The helical face of FliS, a flagellar biosynthetic protein from Polynucleobacter, posed a mixed chemical problem: acidic side chains lay interspersed with aromatic and aliphatic ones, so a binder had to accommodate charge and nonpolar surface side by side. A script made replacements in a nanobody directed at this site, and each candidate was compared with the running best. All structures and binding effects were computed, not measured, and may be mistaken.

Target sequence: MNKAALKYADGNNLTSVMAADARELIVLIHERIFDHLTTAKKALENDQMPADSFVKASDLIIKGLLGCLDYKKGKEIAENLSVIYLWSIQELISARAERSADKVQDVINTLTPLYEAWVEISDRV

Starting nanobody: EVQLVESGGGLVQAGGSLGLSCSASGLSIRDYSMGWYRQAPGKQREFVARIFTGGSTIYADTVKGRFTISRDNAKNTVYLQMNSLKPEDTAVYYCSSRSYSASRYWGQGTLVTVSS

Structure prediction before any mutation:
Amino acid sequence: MNKAALKYADGNNLTSVMAADARELIVLIHERIFDHLTTAKKALENDQMPADSFVKASDLIIKGLLGCLDYKKGKEIAENLSVIYLWSIQELISARAERSADKVQDVINTLTPLYEAWVEISDRV
Amino acid sequence: EVQLVESGGGLVQAGGSLGLSCSASGLSIRDYSMGWYRQAPGKQREFVARIFTGGSTIYADTVKGRFTISRDNAKNTVYLQMNSLKPEDTAVYYCSSRSYSASRYWGQGTLVTVSS
Repeated sequence: MNKAALKYADGNNLTSVMAADARELIVLIHERIFDHLTTAKKALENDQMPADSFVKASDLIIKGLLGCLDYKKGKEIAENLSVIYLWSIQELISARAERSADKVQDVINTLTPLYEAWVEISDRV
Repeated sequence: EVQLVESGGGLVQAGGSLGLSCSASGLSIRDYSMGWYRQAPGKQREFVARIFTGGSTIYADTVKGRFTISRDNAKNTVYLQMNSLKPEDTAVYYCSSRSYSASRYWGQGTLVTVSS
């Protein structure tokens, strides 16, 4: 498993980080989440249930972001991030149960400033 | 050499509309995440909108519902349609490209002034 996402929380990233630094991988993970959320929102607006998109978005948040936070070294930053990501998962569960495109958009809106903060940090390299 | 050239800036009355363009050379925007940022006098540059390679878009909360980012890969051009403009939208607007390999390019900017 590539844990390059831990770089921003830990600085102690795994030697298996592929062709991109940890900051770039975290940015890419968020972009994939936005792709799945956009697909889910469009499907809901067309009265379809996009179960696959919800699963893929949630998996990326859980495994790609939450599962890679280092609470020991990242302490307050990791805790703050986990609150936002956990809220996002709960809101997506609600969006799926209620078939609510608006709640999917709320997650997109919440994650947007976090994504841009990651882009800003990545650009400072 | 990669170049991003913004155009379409100018003076507009509050409530008005303005369309910005960003023409790219030296790269194919098809392969890049393209974004618009803005910097008002005395403030830090802030995110406005982004369009991903797959066509998904995200927006800053302050412009959502008023601005629309789009791209035309055949013309190698990114657009920002700005509607219902407010004086606080006054800024230099920058086009940016970003690849997954951390290559990031910026344009020189185009000034948008919204008068009350």

Residues were numbered sequentially along each chain, not by an antibody convention. In the starting model, the binder's CDR2 lay against target Phe34 and Tyr115, its CDR3 reached target Glu24 and Asp123, and its framework met target Asn109, Thr112 and Glu116.

The first candidate combined I58T and Y59R in CDR2 and was predicted to destabilize the complex. Binder Ile58 had packed against target Phe34, Thr112 and Tyr115, whereas binder Tyr59 only grazed Thr112. The candidate could not be placed reliably. A smaller, more polar threonine plausibly covered this aromatic patch less well, but its effect could not be separated from that of the arginine.

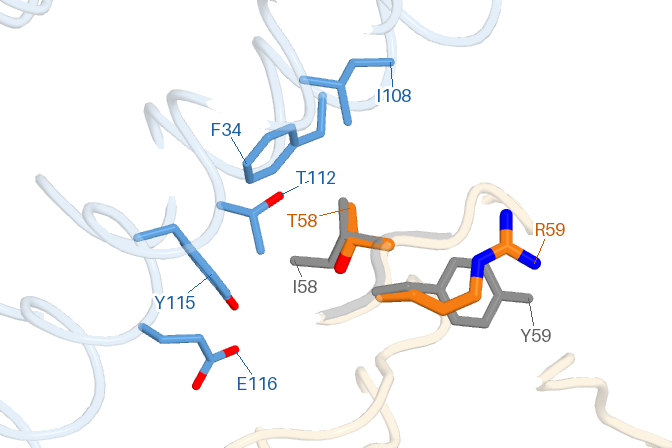
I58T and Y59R are overlaid on the earlier pose near target Phe34, Thr112 and Tyr115, with old side chains in gray, new ones in orange and target residues in blue. Throughout, dashed lines are the polar contacts of just the one model drawn; the text counts only contacts that most of the models share.

R50H, also in CDR2, was predicted to destabilize the complex. Binder Arg50 had rested on target Tyr115 while forming a salt bridge with target Glu116, and no dependable pose emerged with histidine. Being shorter and mostly neutral, histidine probably could not both cover the ring and pair with the carboxylate.

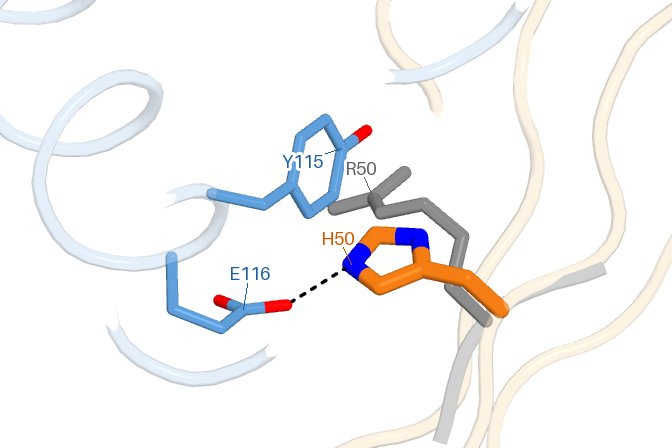
R50H is shown beside target Tyr115 and Glu116.

For S33Y in CDR1 together with R98W in CDR3, the prediction was a large destabilization. Binder Arg98 had formed salt bridges with target Glu24 and Asp123 and a hydrogen bond with target Ser122, while binder Ser33 sat at the margin of target Glu31 and Tyr115. The new binding geometry was uncertain. Tryptophan removed a positive charge from an acidic region and tyrosine may have crowded the interface; either could have been responsible.

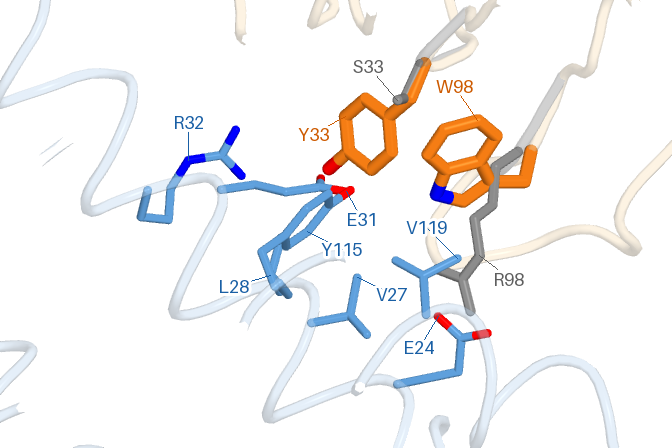
S33Y and R98W are superimposed on the earlier pose among target Glu24, Leu28, Glu31 and Tyr115.

Y59N in CDR2 was predicted to leave the stability of the complex essentially unchanged, and it was not retained. Like tyrosine, asparagine only brushed target Thr112, although binder Lys64 lost its packing against target Asn109. Position 59 therefore appeared to contribute little, which suggested, without proving, that I58T had been the costlier replacement in the first candidate.

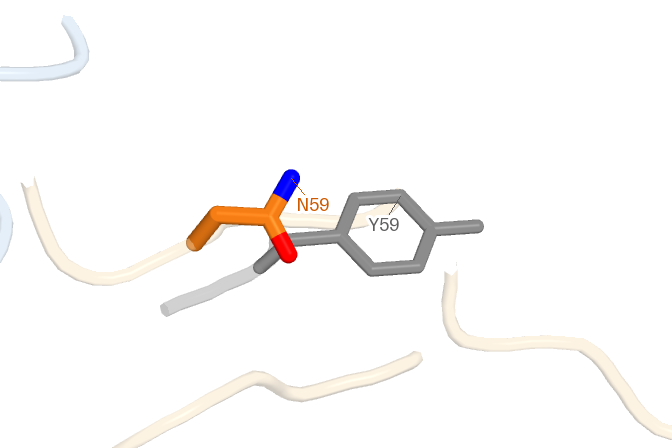
Y59N is shown with no target residue near enough to be drawn.

Pairing R50L in CDR2 with A102E in CDR3 was predicted to destabilize the complex strongly. Leucine could not reproduce the salt bridge from binder Arg50 to target Glu116, and glutamate added negative charge where binder Ala102 had lightly touched target Glu24. Both were plausible liabilities, but the candidate gave no trustworthy pose and their shares remained unresolved.

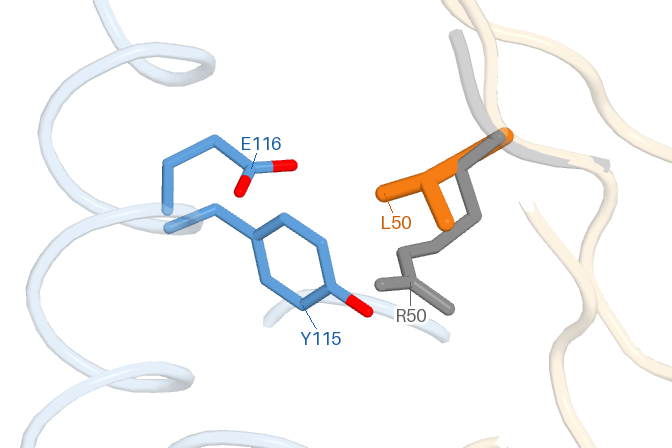
R50L is shown with target Tyr115 and Glu116.

The CDR3 replacements S101G and R104T were predicted to stabilize the complex, and this candidate became the running best. Binder Arg104 had packed against target Asp123 and formed a salt bridge with it; threonine offered a hydrogen bond instead. Binder Gly101 just reached target Glu24, where serine had made no persistent contact, and binder Tyr100 gained packing against target Ala20 and Glu24. Smaller residues may have let the loop settle differently, though neither replacement was tested alone. The salt bridge at position 104 was evidently dispensable in this combination.

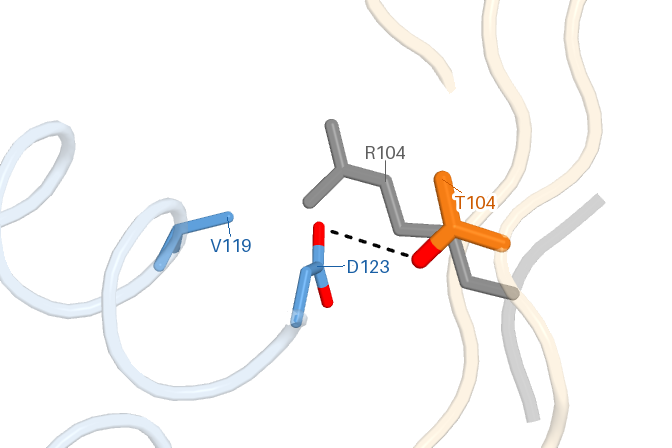
R104T is shown next to target Val119 and Asp123.

On this new background, S56R in CDR2 was predicted to destabilize the complex. Binder Ser56 had hydrogen-bonded to target Asp35 and packed against target Thr38. The arginine instead formed a salt bridge with target Glu120, and the nanobody adopted a different pose. The long side chain probably fitted the original position poorly, and a new ion pair elsewhere did not compensate.

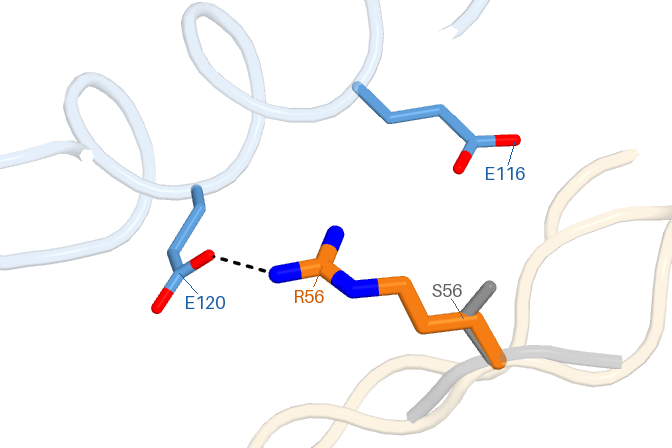
S56R is shown near target Glu116 and Glu120, with the earlier binder laid onto the new pose.

A marked destabilization was predicted when R98K and G101E were combined in CDR3. Binder Arg98 had engaged target Glu24, Val119, Ser122 and Asp123, and the candidate had no well-defined placement. Lysine kept the charge but lacked the broad guanidinium group that can span several acceptors. Glutamate at binder position 101 may also have been repelled by target Glu24, so the loss could not be assigned to lysine alone.

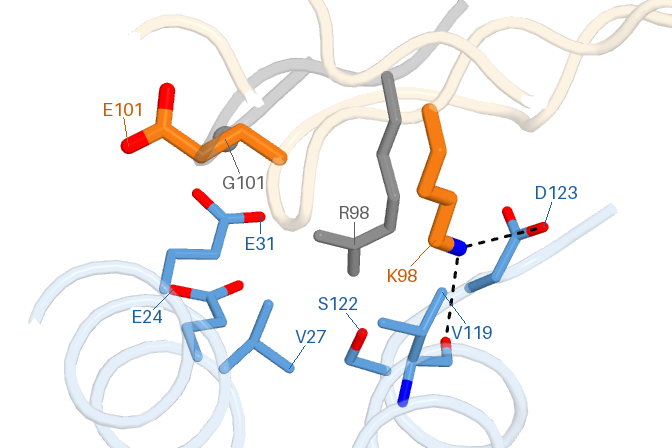
R98K and G101E are shown among target Glu24, Val119, Ser122 and Asp123.

F52W in CDR2 with G101H in CDR3 was likewise predicted to destabilize the complex severely. Binder Phe52 had nestled against target Glu31, Phe34 and Tyr115, and binder Gly101 had skimmed target Glu24. Both replacements added bulk at the interface, and the resulting pose was unreliable.

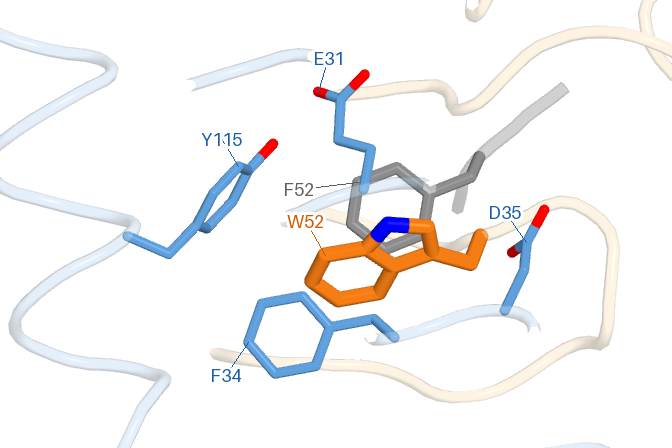
F52W is shown with target Glu31, Phe34, Asp35 and Tyr115.

F52W by itself was also predicted to destabilize the complex severely, again without a credible pose. Tryptophan was thus sufficient for a large loss, leaving the effect of G101H unknown. The space bounded by target Glu31, Phe34 and Tyr115 apparently suited a phenyl ring but not the larger indole.

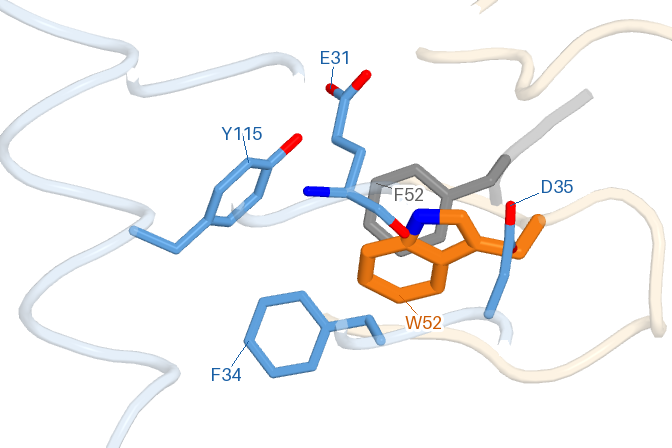
The single replacement F52W is shown amid target Glu31, Phe34, Asp35 and Tyr115.

With S99G and Y100L in CDR3, stabilization was predicted, and both were carried into the running best. Binder Leu100 packed against target Leu28, whereas tyrosine had lain against target Ala20 and Glu24. Binder Gly99 made slight contact with Glu24, where serine had had no steady partner, and binder Phe47 lost its packing on target Thr112. Leucine against leucine was a reasonable hydrophobic match, and glycine may have eased the loop conformation, but the gain belonged to the pair.

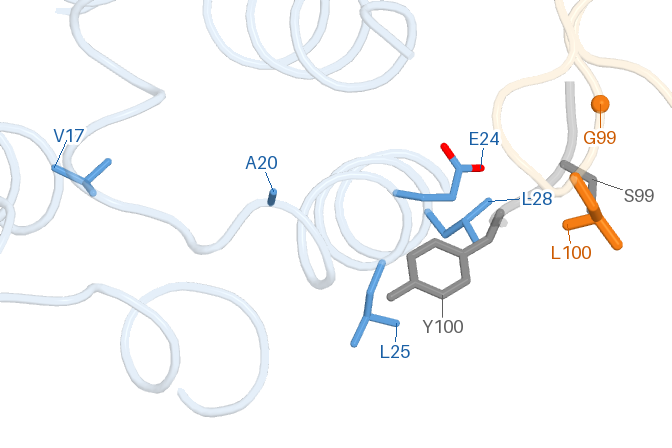
S99G and Y100L are shown near target Ala20, Glu24 and Leu28.

R50P in CDR2 and T104I in CDR3 were together predicted to destabilize the complex greatly. Proline could not replace the contacts of binder Arg50 with target Tyr115 and Glu116, and may have distorted the strand. Isoleucine lacked the hydroxyl with which binder Thr104 could bond to target Asp123. No reliable pose was obtained, as in the other candidates lacking Arg50, although only R50H had isolated that position.

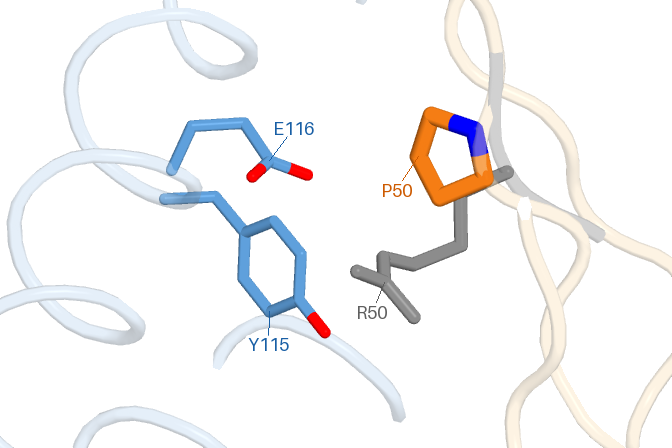
R50P is overlaid on the earlier pose beside target Tyr115 and Glu116.

The CDR2 replacement G54S was predicted to destabilize the complex. Serine formed a hydrogen bond with target Asp35, which glycine had only grazed; binder Ser56 also gained a hydrogen bond to target Thr38, and binder Phe47 regained target Thr112. These added contacts did not explain the result. One possibility was that the turn needed backbone angles more accessible to glycine.

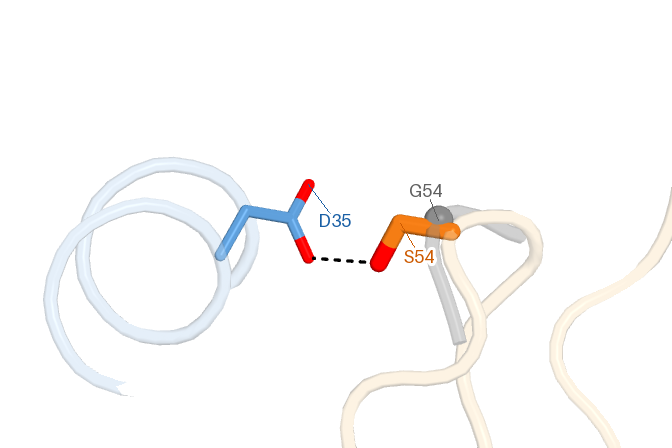
G54S is shown beside target Asp35.

S56G, in the same turn, was predicted to stabilize the complex and entered the running best. Binder Ser56 had bonded to target Asp35 and packed on target Thr38; glycine bonded to Asp35 through its backbone. Binder Gly54 gained a backbone hydrogen bond to Asp35 as well, binder Thr53 bonded to target Arg32, and binder Phe47 recovered its packing on target Thr112. Removing the side chain probably let the turn approach the helix and present its amides to the carboxylate.

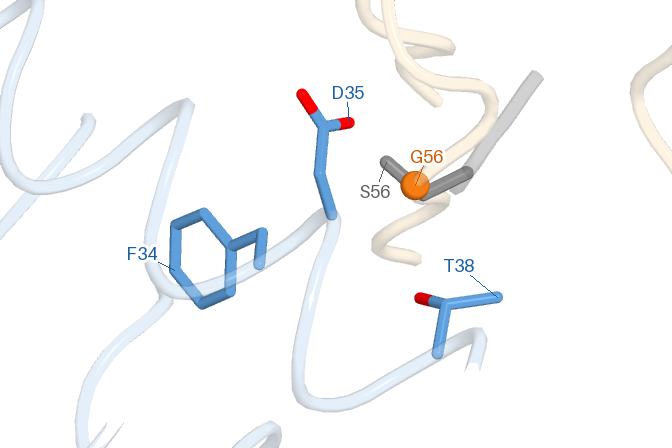
S56G is shown with target Phe34, Asp35 and Thr38.

G56D was then predicted to destabilize the complex sharply. Binder Gly56 had made a backbone hydrogen bond to target Asp35, and the aspartate candidate could not be positioned with any certainty. Added bulk and repulsion between carboxylates were both likely causes. With the arginine and serine results, this suggested that the position was best left without a side chain.

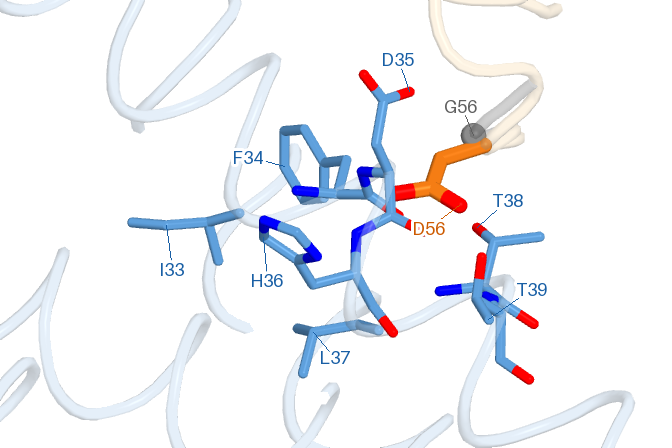
G56D is superimposed on the earlier pose near target Phe34, Asp35 and Thr38.

The best design overall carried S56G, S99G, Y100L, S101G and R104T. Its complex was predicted to be far more stable than the starting one, and its interface was modelled with confidence.

Final nanobody: EVQLVESGGGLVQAGGSLGLSCSASGLSIRDYSMGWYRQAPGKQREFVARIFTGGGTIYADTVKGRFTISRDNAKNTVYLQMNSLKPEDTAVYYCSSRGLGASTYWGQGTLVTVSS

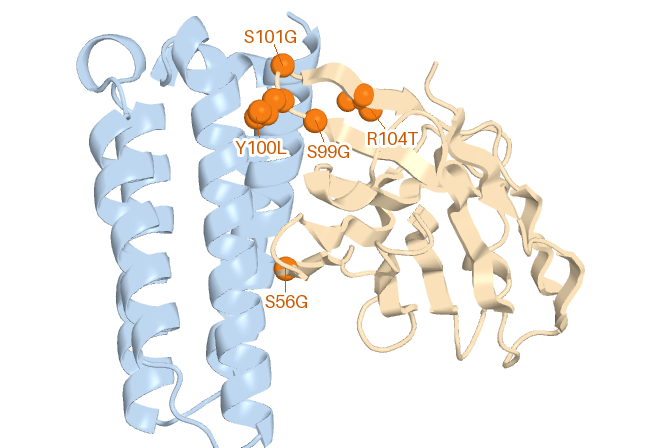
The whole final complex is shown with the target in pale blue, the binder in pale orange and side chains that differ from the start as orange spheres.

Taken together, the predictions favored a binder with arginine at position 50, against target Tyr115 and Glu116, and at position 98, between target Glu24 and Asp123. Binder Phe52 and Ile58 covered target Phe34 and Tyr115, while framework Tyr37, Phe47 and Lys64 supported the interface around target Asn109, Thr112 and Glu116. The evidence for Arg98 and Ile58 came from their contacts and from paired replacements only.

Around these anchors, the predictions favored small residues: glycines at binder positions 54 to 56, whose backbone bonded to target Asp35, and a CDR3 with Gly99, Gly101, Leu100 against target Leu28 and Thr104 bonded to target Asp123. They disfavored losing either anchoring arginine, enlarging Phe52 to tryptophan, adding side chains at positions 54 or 56, and placing carboxylates near target Asp35 or, less certainly, Glu24. An added salt bridge or hydrogen bond did not by itself assure a more stable predicted complex.